The starting design was a 63-residue minibinder modelled against a DUF1579 domain-containing protein from Aquimonas.

Target: MDPSQDIDLLATLCGDWEGVTRLHAGHAAHPEHTSSAWLRCVQAGTPTRARLRYVWTFEDRIREGHLLLAVDPGSRRASGAWMDSGVGGAVGGAEVLALRGWLDESGLLRLSGQGGEGISADWTWRLELDCPEPTRLELRLYTISPQGEEELAASAEYRR

Starting design: MPETDAEAEEIARRIFRGLPGITPEAYLEEDNTVRLIVRDDDGEEIAETEISLDHFLRVALEN

The predicted pose of the binder on its target:
């Protein structure tokens, strides 16, 4: 995928999306959970930046998160910041995560960050953002233990 | 260890570096927490959270 299509990917995400968030039974030993979900994406001043605000429900409370993204079209390197009060608590992660990564040749945005509290402090978190069709948006959150064990902790599928 | 909001805000810039078009703000709160606010170029608040000071420092140092 050439750099101009990478910029178009972030622009095509803009708008309102409805979907489902899932918390998977992973290393955090919680029961699997499914919730209706909503996401809004807006451009952050330029086509190479986007802000995603999403809403979901956990433990009978409305939860929200924010994902700030930037992609350099020349190098395909990506930066992000993820602020989420619900997923971190459910899987023992951080409420804020600084993300670095890149947009791969298939159009998948992969971002990683390290941090957490307690026993999760040395864990890596990987966020994947994928738009396999213009009307489908997927977010996937993986945890990677210090020993390299990878598990899907949470995911969301959105449509418009 | 930040002792002022200005020092905390400088640390917050490490978390959000590489994200042009936004400005982080940080406020030291009682009970060893930091309130983080992110604004866009127009000054509008686009995100806000509270985080323990220990966690805040760890995220900033690791990035």
């Amino acid at each position: 995928m050439d750099p101009s299509q990478d910029i178009d990917l972030l622009a095509t995400l803009c708008g309102d999306w409805e979907g489902v968030t899932r918390l998977h039974a992973g290393h955090a030993a919680h029961p699997e959970h499914t919730s209706s979900a909503w996401l809004r994406c807006v451009q952050a001043g330029t086509p190479t930046r986007a802000r995603l605000r999403y809403v979901w429900t956990f433990e009978d409370r409305i939860r929200e998160g924010h994902l700030l993204l930037a992609v350099d079209p020349g190098s395909r390197r990506a930066s992000g910041a993820w602020m989420d009060s619900g997923v971190g608590g459910a899987v023992g992660g951080a409420e804020v995560l600084a993300l670095r990564g890149w947009l791969d040749e298939s159009g998948l945005l992969r971002l990683s960050g390290q941090g957490g509290e307690g026993i999760s402090a040395d864990w890596t978190w990987r966020l994947e953002l994928d738009c396999p069709e213009p009307t489908r948006l997927e977010l996937r959150l993986y945890t990677i233990s210090p020993q390299g064990e990878e598990e899907l902790a949470a995911s969301a599928e959105y449509r418009r | 260890m930040p002792e002022t909001d200005a020092e905390a805000e400088e640390i917050a810039r490490r978390i959000f570096r590489g994200l042009p078009g936004i400005t982080p703000e940080a406020y030291l709160e009682e009970d060893n927490t930091v309130r983080l606010i992110v604004r866009d170029d127009d000054g509008e608040e686009i995100a806000e959270t509270e985080i323990s000071l220990d966690h805040f420092l760890r995220v900033a140092l690791e990035n």

The binder lay across the target's strands. Its first helix and the following loop set Phe16 and Leu19 against a largely nonpolar patch around the target's Leu68 and Ala81. Its third strand crossed the target's His66 and Met83, and its second helix reached the target loop around Glu117. All structures and outcomes here are computational predictions, untested in the laboratory.

## Leu19 and His55

The first mutant, Leu19 to Ile with His55 to Trp, was predicted to bind more weakly and was dropped. Leu19 had nestled among the target's residues 68–70 and 79–81, and His55 against its Glu117. The mutant could not be placed reliably; altered branching or added bulk might explain why.

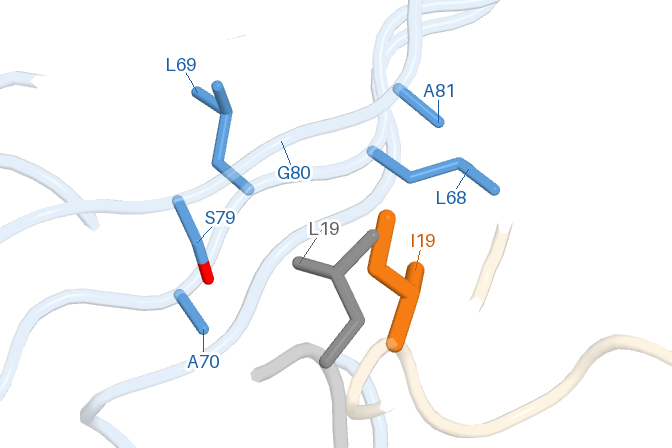
Leu19 to Ile near the target's Leu68 and Ala81, with the old side chain gray, the new orange and target residues blue. These views use one predicted model apiece and draw its polar contacts as dashes; some don't hold up in repeat predictions, and the text doesn't count them.

## Arg14 and Arg58

Arg14 to Asp with Arg58 to Leu gave a predicted loss, with no dependable binding position. Arg14 had only grazed the target, but Arg58 had hydrogen-bonded to the backbone of the target's Gly116, which leucine's side chain cannot do.

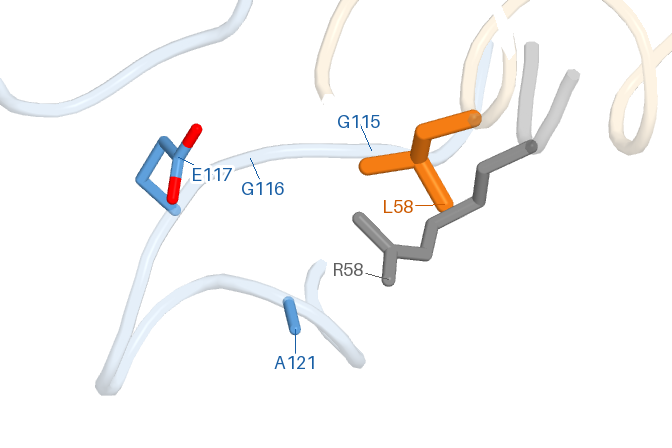
Arg58 to Leu beside the target's Gly116 and Ala121.

## Pro20

Changing only Pro20 to Tyr weakened predicted binding and left the placement uncertain. Pro20 had rested against the target's Arg49, hydrogen-bonding through its backbone. Proline's rigidity may help shape this binder loop.

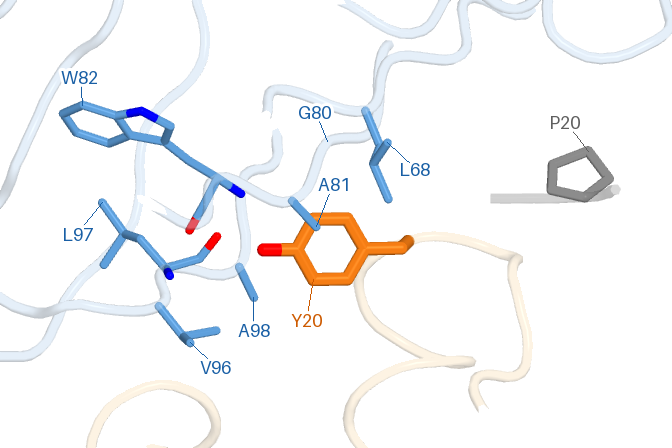
Pro20 to Tyr, overlaid on the earlier pose, with the target's Leu68, Ala81 and Val96.

## Leu19 and Pro20

Leu19 to Asn with Pro20 to Gln was also predicted to bind more weakly, without settling convincingly on the target. Polar amides plausibly suit the greasy patch around the target's Leu68 poorly.

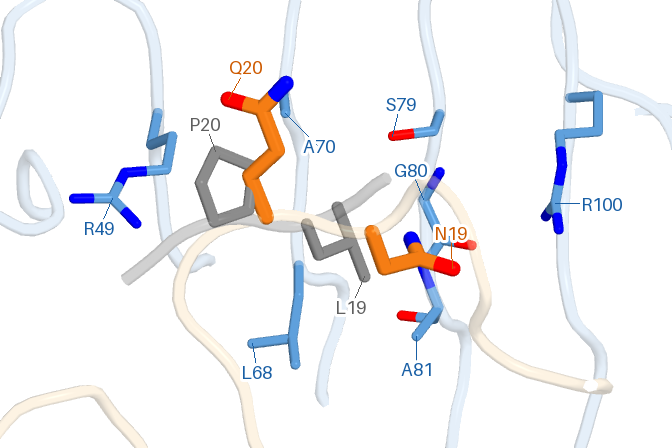
Leu19 to Asn and Pro20 to Gln near the target's Arg49 and Leu68.

## Glu48 and Glu50

Glu48 to Ile with Glu50 to Val left predicted binding essentially unchanged and was not kept. Position 48 lost a faint contact with the target's Met83, while position 50 still skimmed its Glu95. The new nonpolar side chains apparently had little to bury against.

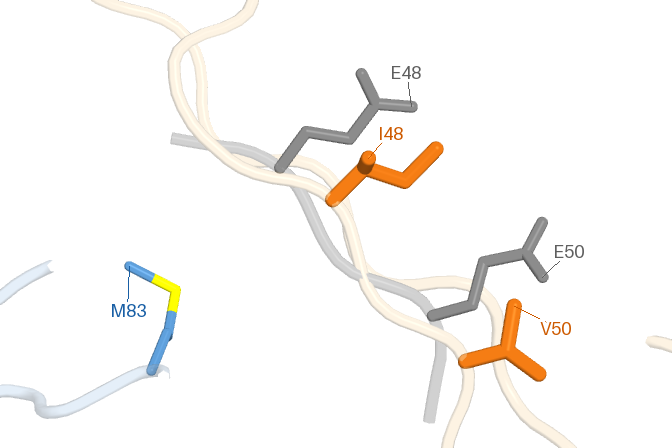
Glu48 to Ile and Glu50 to Val with the target's Met83.

## Arg14 and His55

Arg14 to Phe with His55 to Phe brought a predicted loss, and no trustworthy complex emerged. A purely nonpolar ring may be less welcome than histidine beside the target's charged Glu117, though either mutation could be responsible.

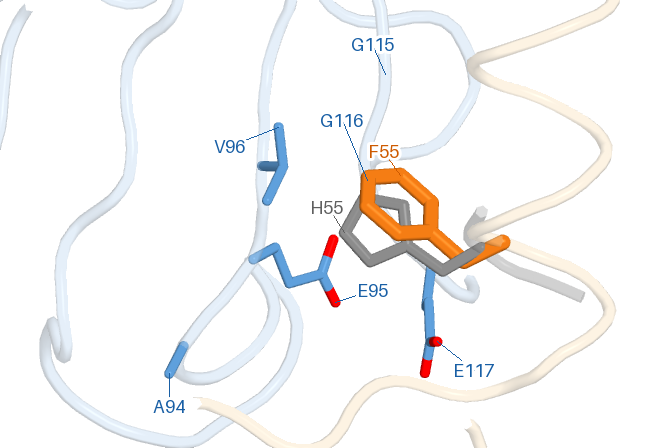
His55 to Phe beside the target's Val96 and Glu117.

## Leu19 and Ile46

Leu19 to Tyr with Ile46 to Leu was predicted to bind more weakly, in no well-defined position. Tyrosine may overfill leucine's site, but Ile46 had also held contacts, with the target's Arg51 and His66.

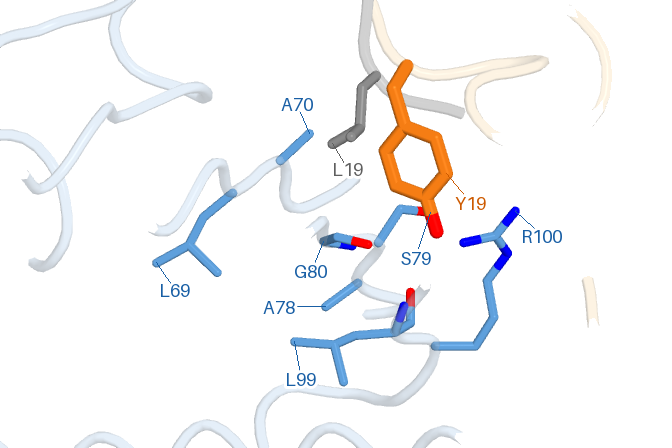
Leu19 to Tyr, overlaid on the earlier pose, near the target's Ala70 and Ser79.

## Arg58 and Asn63

Arg58 to Met with Asn63 to Glu produced a predicted loss and an unresolved placement, so the starting design remained the working design. Methionine cannot donate arginine's hydrogen bond to the target's Gly116. Asn63 had only brushed the target's Ala98 and Arg100.

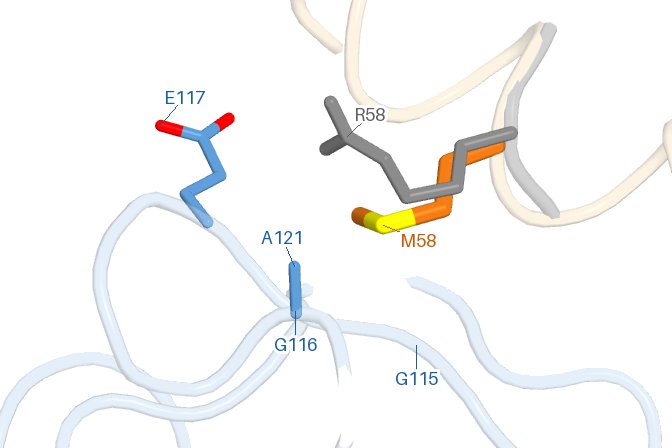
Arg58 to Met, overlaid on the earlier pose, near the target's Gly116 and Ala121.

## Ile51 and Glu62

Ile51 to Val with Glu62 to Arg was predicted to bind much more tightly and became the working design. Val51 preserved contact with the target's Val96. Glu62 had merely leaned on the target's Gln114; Arg62 added a salt bridge to its Asp122 and a hydrogen bond to its Ala121 backbone. Reversing the charge near an acidic residue is a plausible explanation, though it was not tested alone.

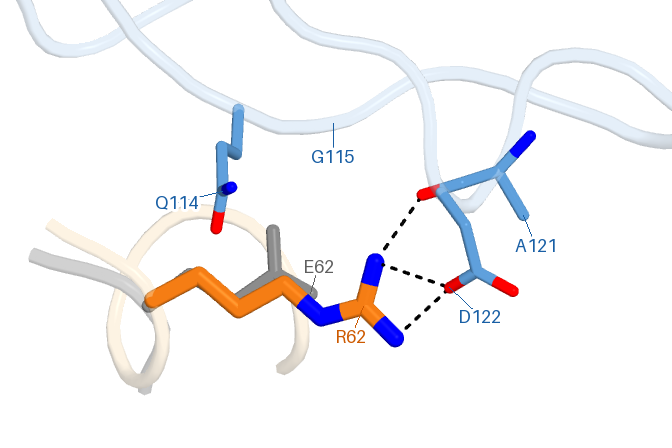
Glu62 to Arg with the target's Gln114, Ala121 and Asp122.

## Phe16 and Gly21

Phe16 to Trp with Gly21 to Asp caused a large predicted loss and was discarded. Asp21 formed a salt bridge with the target's Arg49, but Pro20 lost its hydrogen bond there. Trp16 left the target's Leu68 for its Val96 and Ala98, while the binder's Ile15 lost contact with that alanine, suggesting crowding.

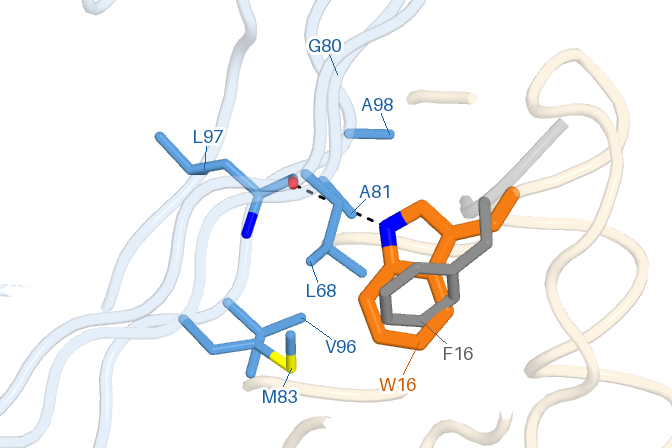
Phe16 to Trp among the target's Leu68, Met83, Val96 and Ala98.

## Asp41, His55 and Asn63

Asp41 to Glu, His55 to Asn and Asn63 to Gln together gave a predicted gain and were carried forward. Glu41 formed a salt bridge with the target's Arg49, where Asp41 had made no lasting contact, and Gln63 hydrogen-bonded to the target's Arg100. Asn55 touched the target's loops more lightly than histidine had. The extra reach at positions 41 and 63 may have outweighed that.

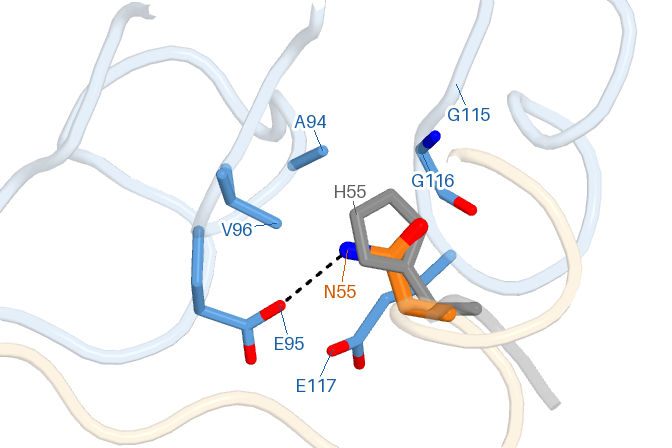
His55 to Asn between the target's Val96 and Glu117.

## Thr49

With Thr49 to His alone, the binder was predicted to bind more tightly, and the working design took up the mutation. On the target, threonine had touched Met83 and hydrogen-bonded to the Asp84 backbone. Histidine spread across Met83, Asp84 and Ser85 and bonded to the Glu95 backbone instead. A larger polar ring seems to suit this spot, despite contacts lost elsewhere.

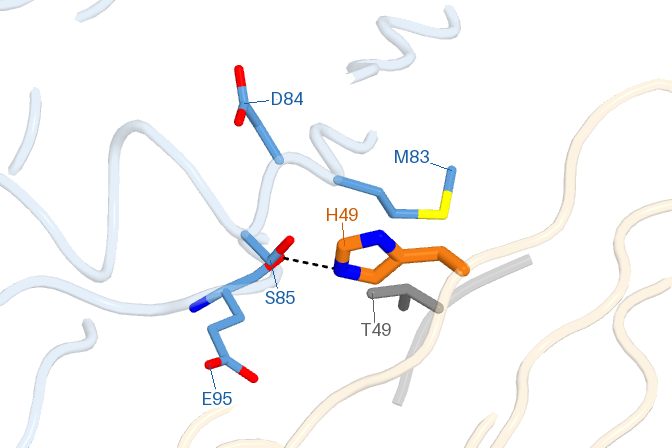
Thr49 to His with the target's Met83, Asp84, Ser85 and Glu95.

## Phe16, Gly18 and Phe56

Combining Phe16 to Val, Gly18 to Asn and Phe56 to Ser led to a large predicted loss, with no credible docking. Valine offers the target's Leu68 and Met83 much less surface. Gly18 had also hydrogen-bonded to the target's Ser79, and Phe56, scarcely at the interface, may support the binder's fold.

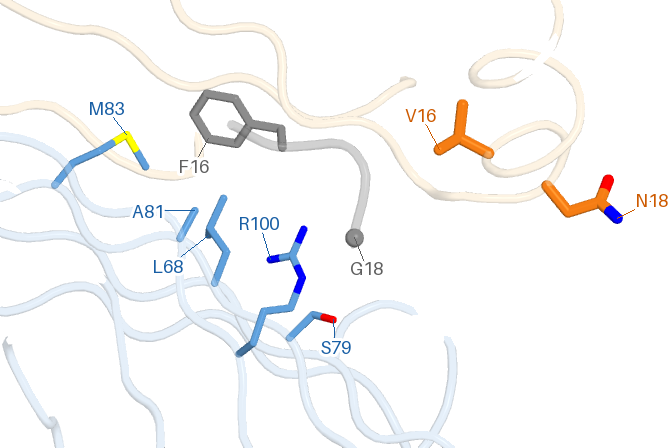
Phe16 to Val and Gly18 to Asn, overlaid on the earlier pose, near the target's Leu68 and Ser79.

## Phe16 and Arg62

Phe16 to Leu with Arg62 to Lys was predicted to bind far more weakly. Of phenylalanine's three target partners, leucine only grazed Ala81. Lys62 kept the salt bridge to the target's Asp122 but lost the hydrogen bond to its Ala121. Even conservative swaps can thin an interface.

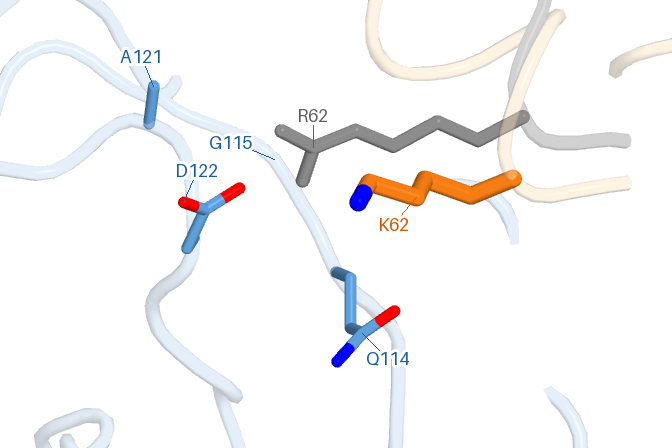
Arg62 to Lys near the target's Ala121 and Asp122.

## Asp40

Asp40 to Tyr produced a large predicted loss on its own. Tyrosine touched the target's Ala44 and hydrogen-bonded to its Arg51, but the salt bridge to that arginine was gone, as was the one from the binder's Glu41 to the target's Arg49. Charge pairing seems to matter here.

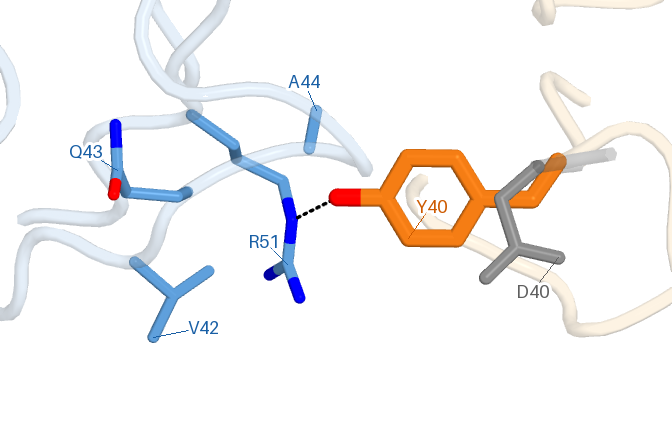
Asp40 to Tyr beside the target's Ala44 and Arg51.

## Ala47 and Val51

Ala47 to Gln with Val51 to Ile was predicted to bind much more weakly and could not be positioned with confidence. Ala47 had sat against the target's His66, perhaps leaving no room for glutamine. Ile51 had been accommodated in the starting design, but its share here is unknown.

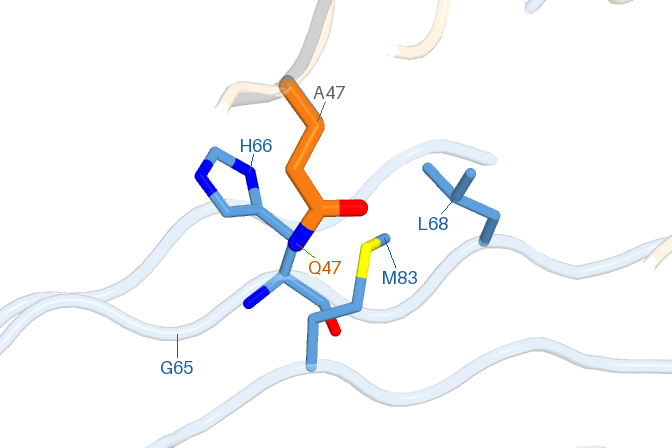
Ala47 to Gln, overlaid on the earlier pose, near the target's His66 and Met83.

## Ile15 and Arg58

Ile15 to Phe with Arg58 to Lys yielded a predicted gain and was adopted. Phe15 kept isoleucine's contacts with the target's Val96 and Ala98 and added Ala81 and Leu97, probably covering this nonpolar surface better. Lys58 rested against the target's Gly116, which arginine had by then only skimmed.

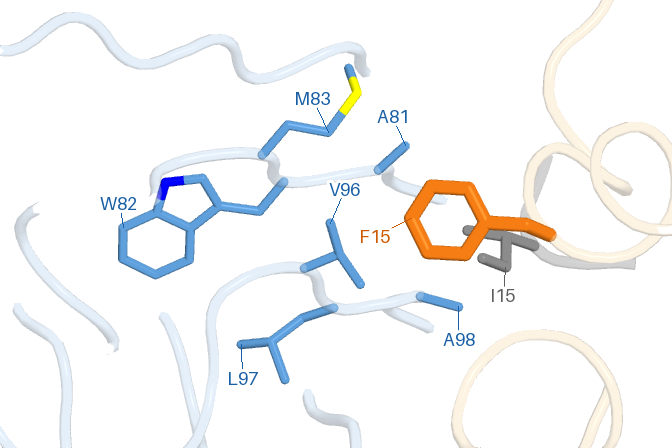
Ile15 to Phe over the target's Ala81, Val96, Leu97 and Ala98.

## The resulting design

That mutant was the best overall, with a confidently modelled interface and much tighter predicted binding than the start. It carried Phe15, Glu41, His49, Val51, Asn55, Lys58, Arg62 and Gln63.

Final design: MPETDAEAEEIARRFFRGLPGITPEAYLEEDNTVRLIVRDEDGEEIAEHEVSLDNFLKVALRQ

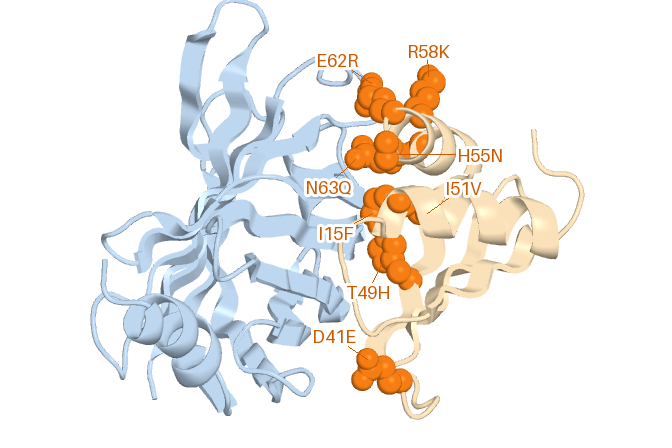
The final complex, with the target pale blue, the binder pale orange and mutated side chains as orange spheres.

The predictions favor a nonpolar center, with the binder's Phe15, Phe16 and Leu19 covering the target's Leu68, Ala81, Met83 and Val96, and Pro20 alongside. Around it, they favor acidic residues at binder positions 40 and 41 facing the target's Arg51 and Arg49, and a third strand carrying small Ala47, polar His49 and nonpolar Val51. Toward the target's residues 114–122, they favor polar Asn55 and basic side chains at 58 and 62.

They argue against replacing Pro20 or Asp40 with tyrosine. More tentatively, since these mutations came with others, they disfavor resizing Phe16, replacing Leu19, enlarging Ala47, and placing large hydrophobic side chains at 55 or 58.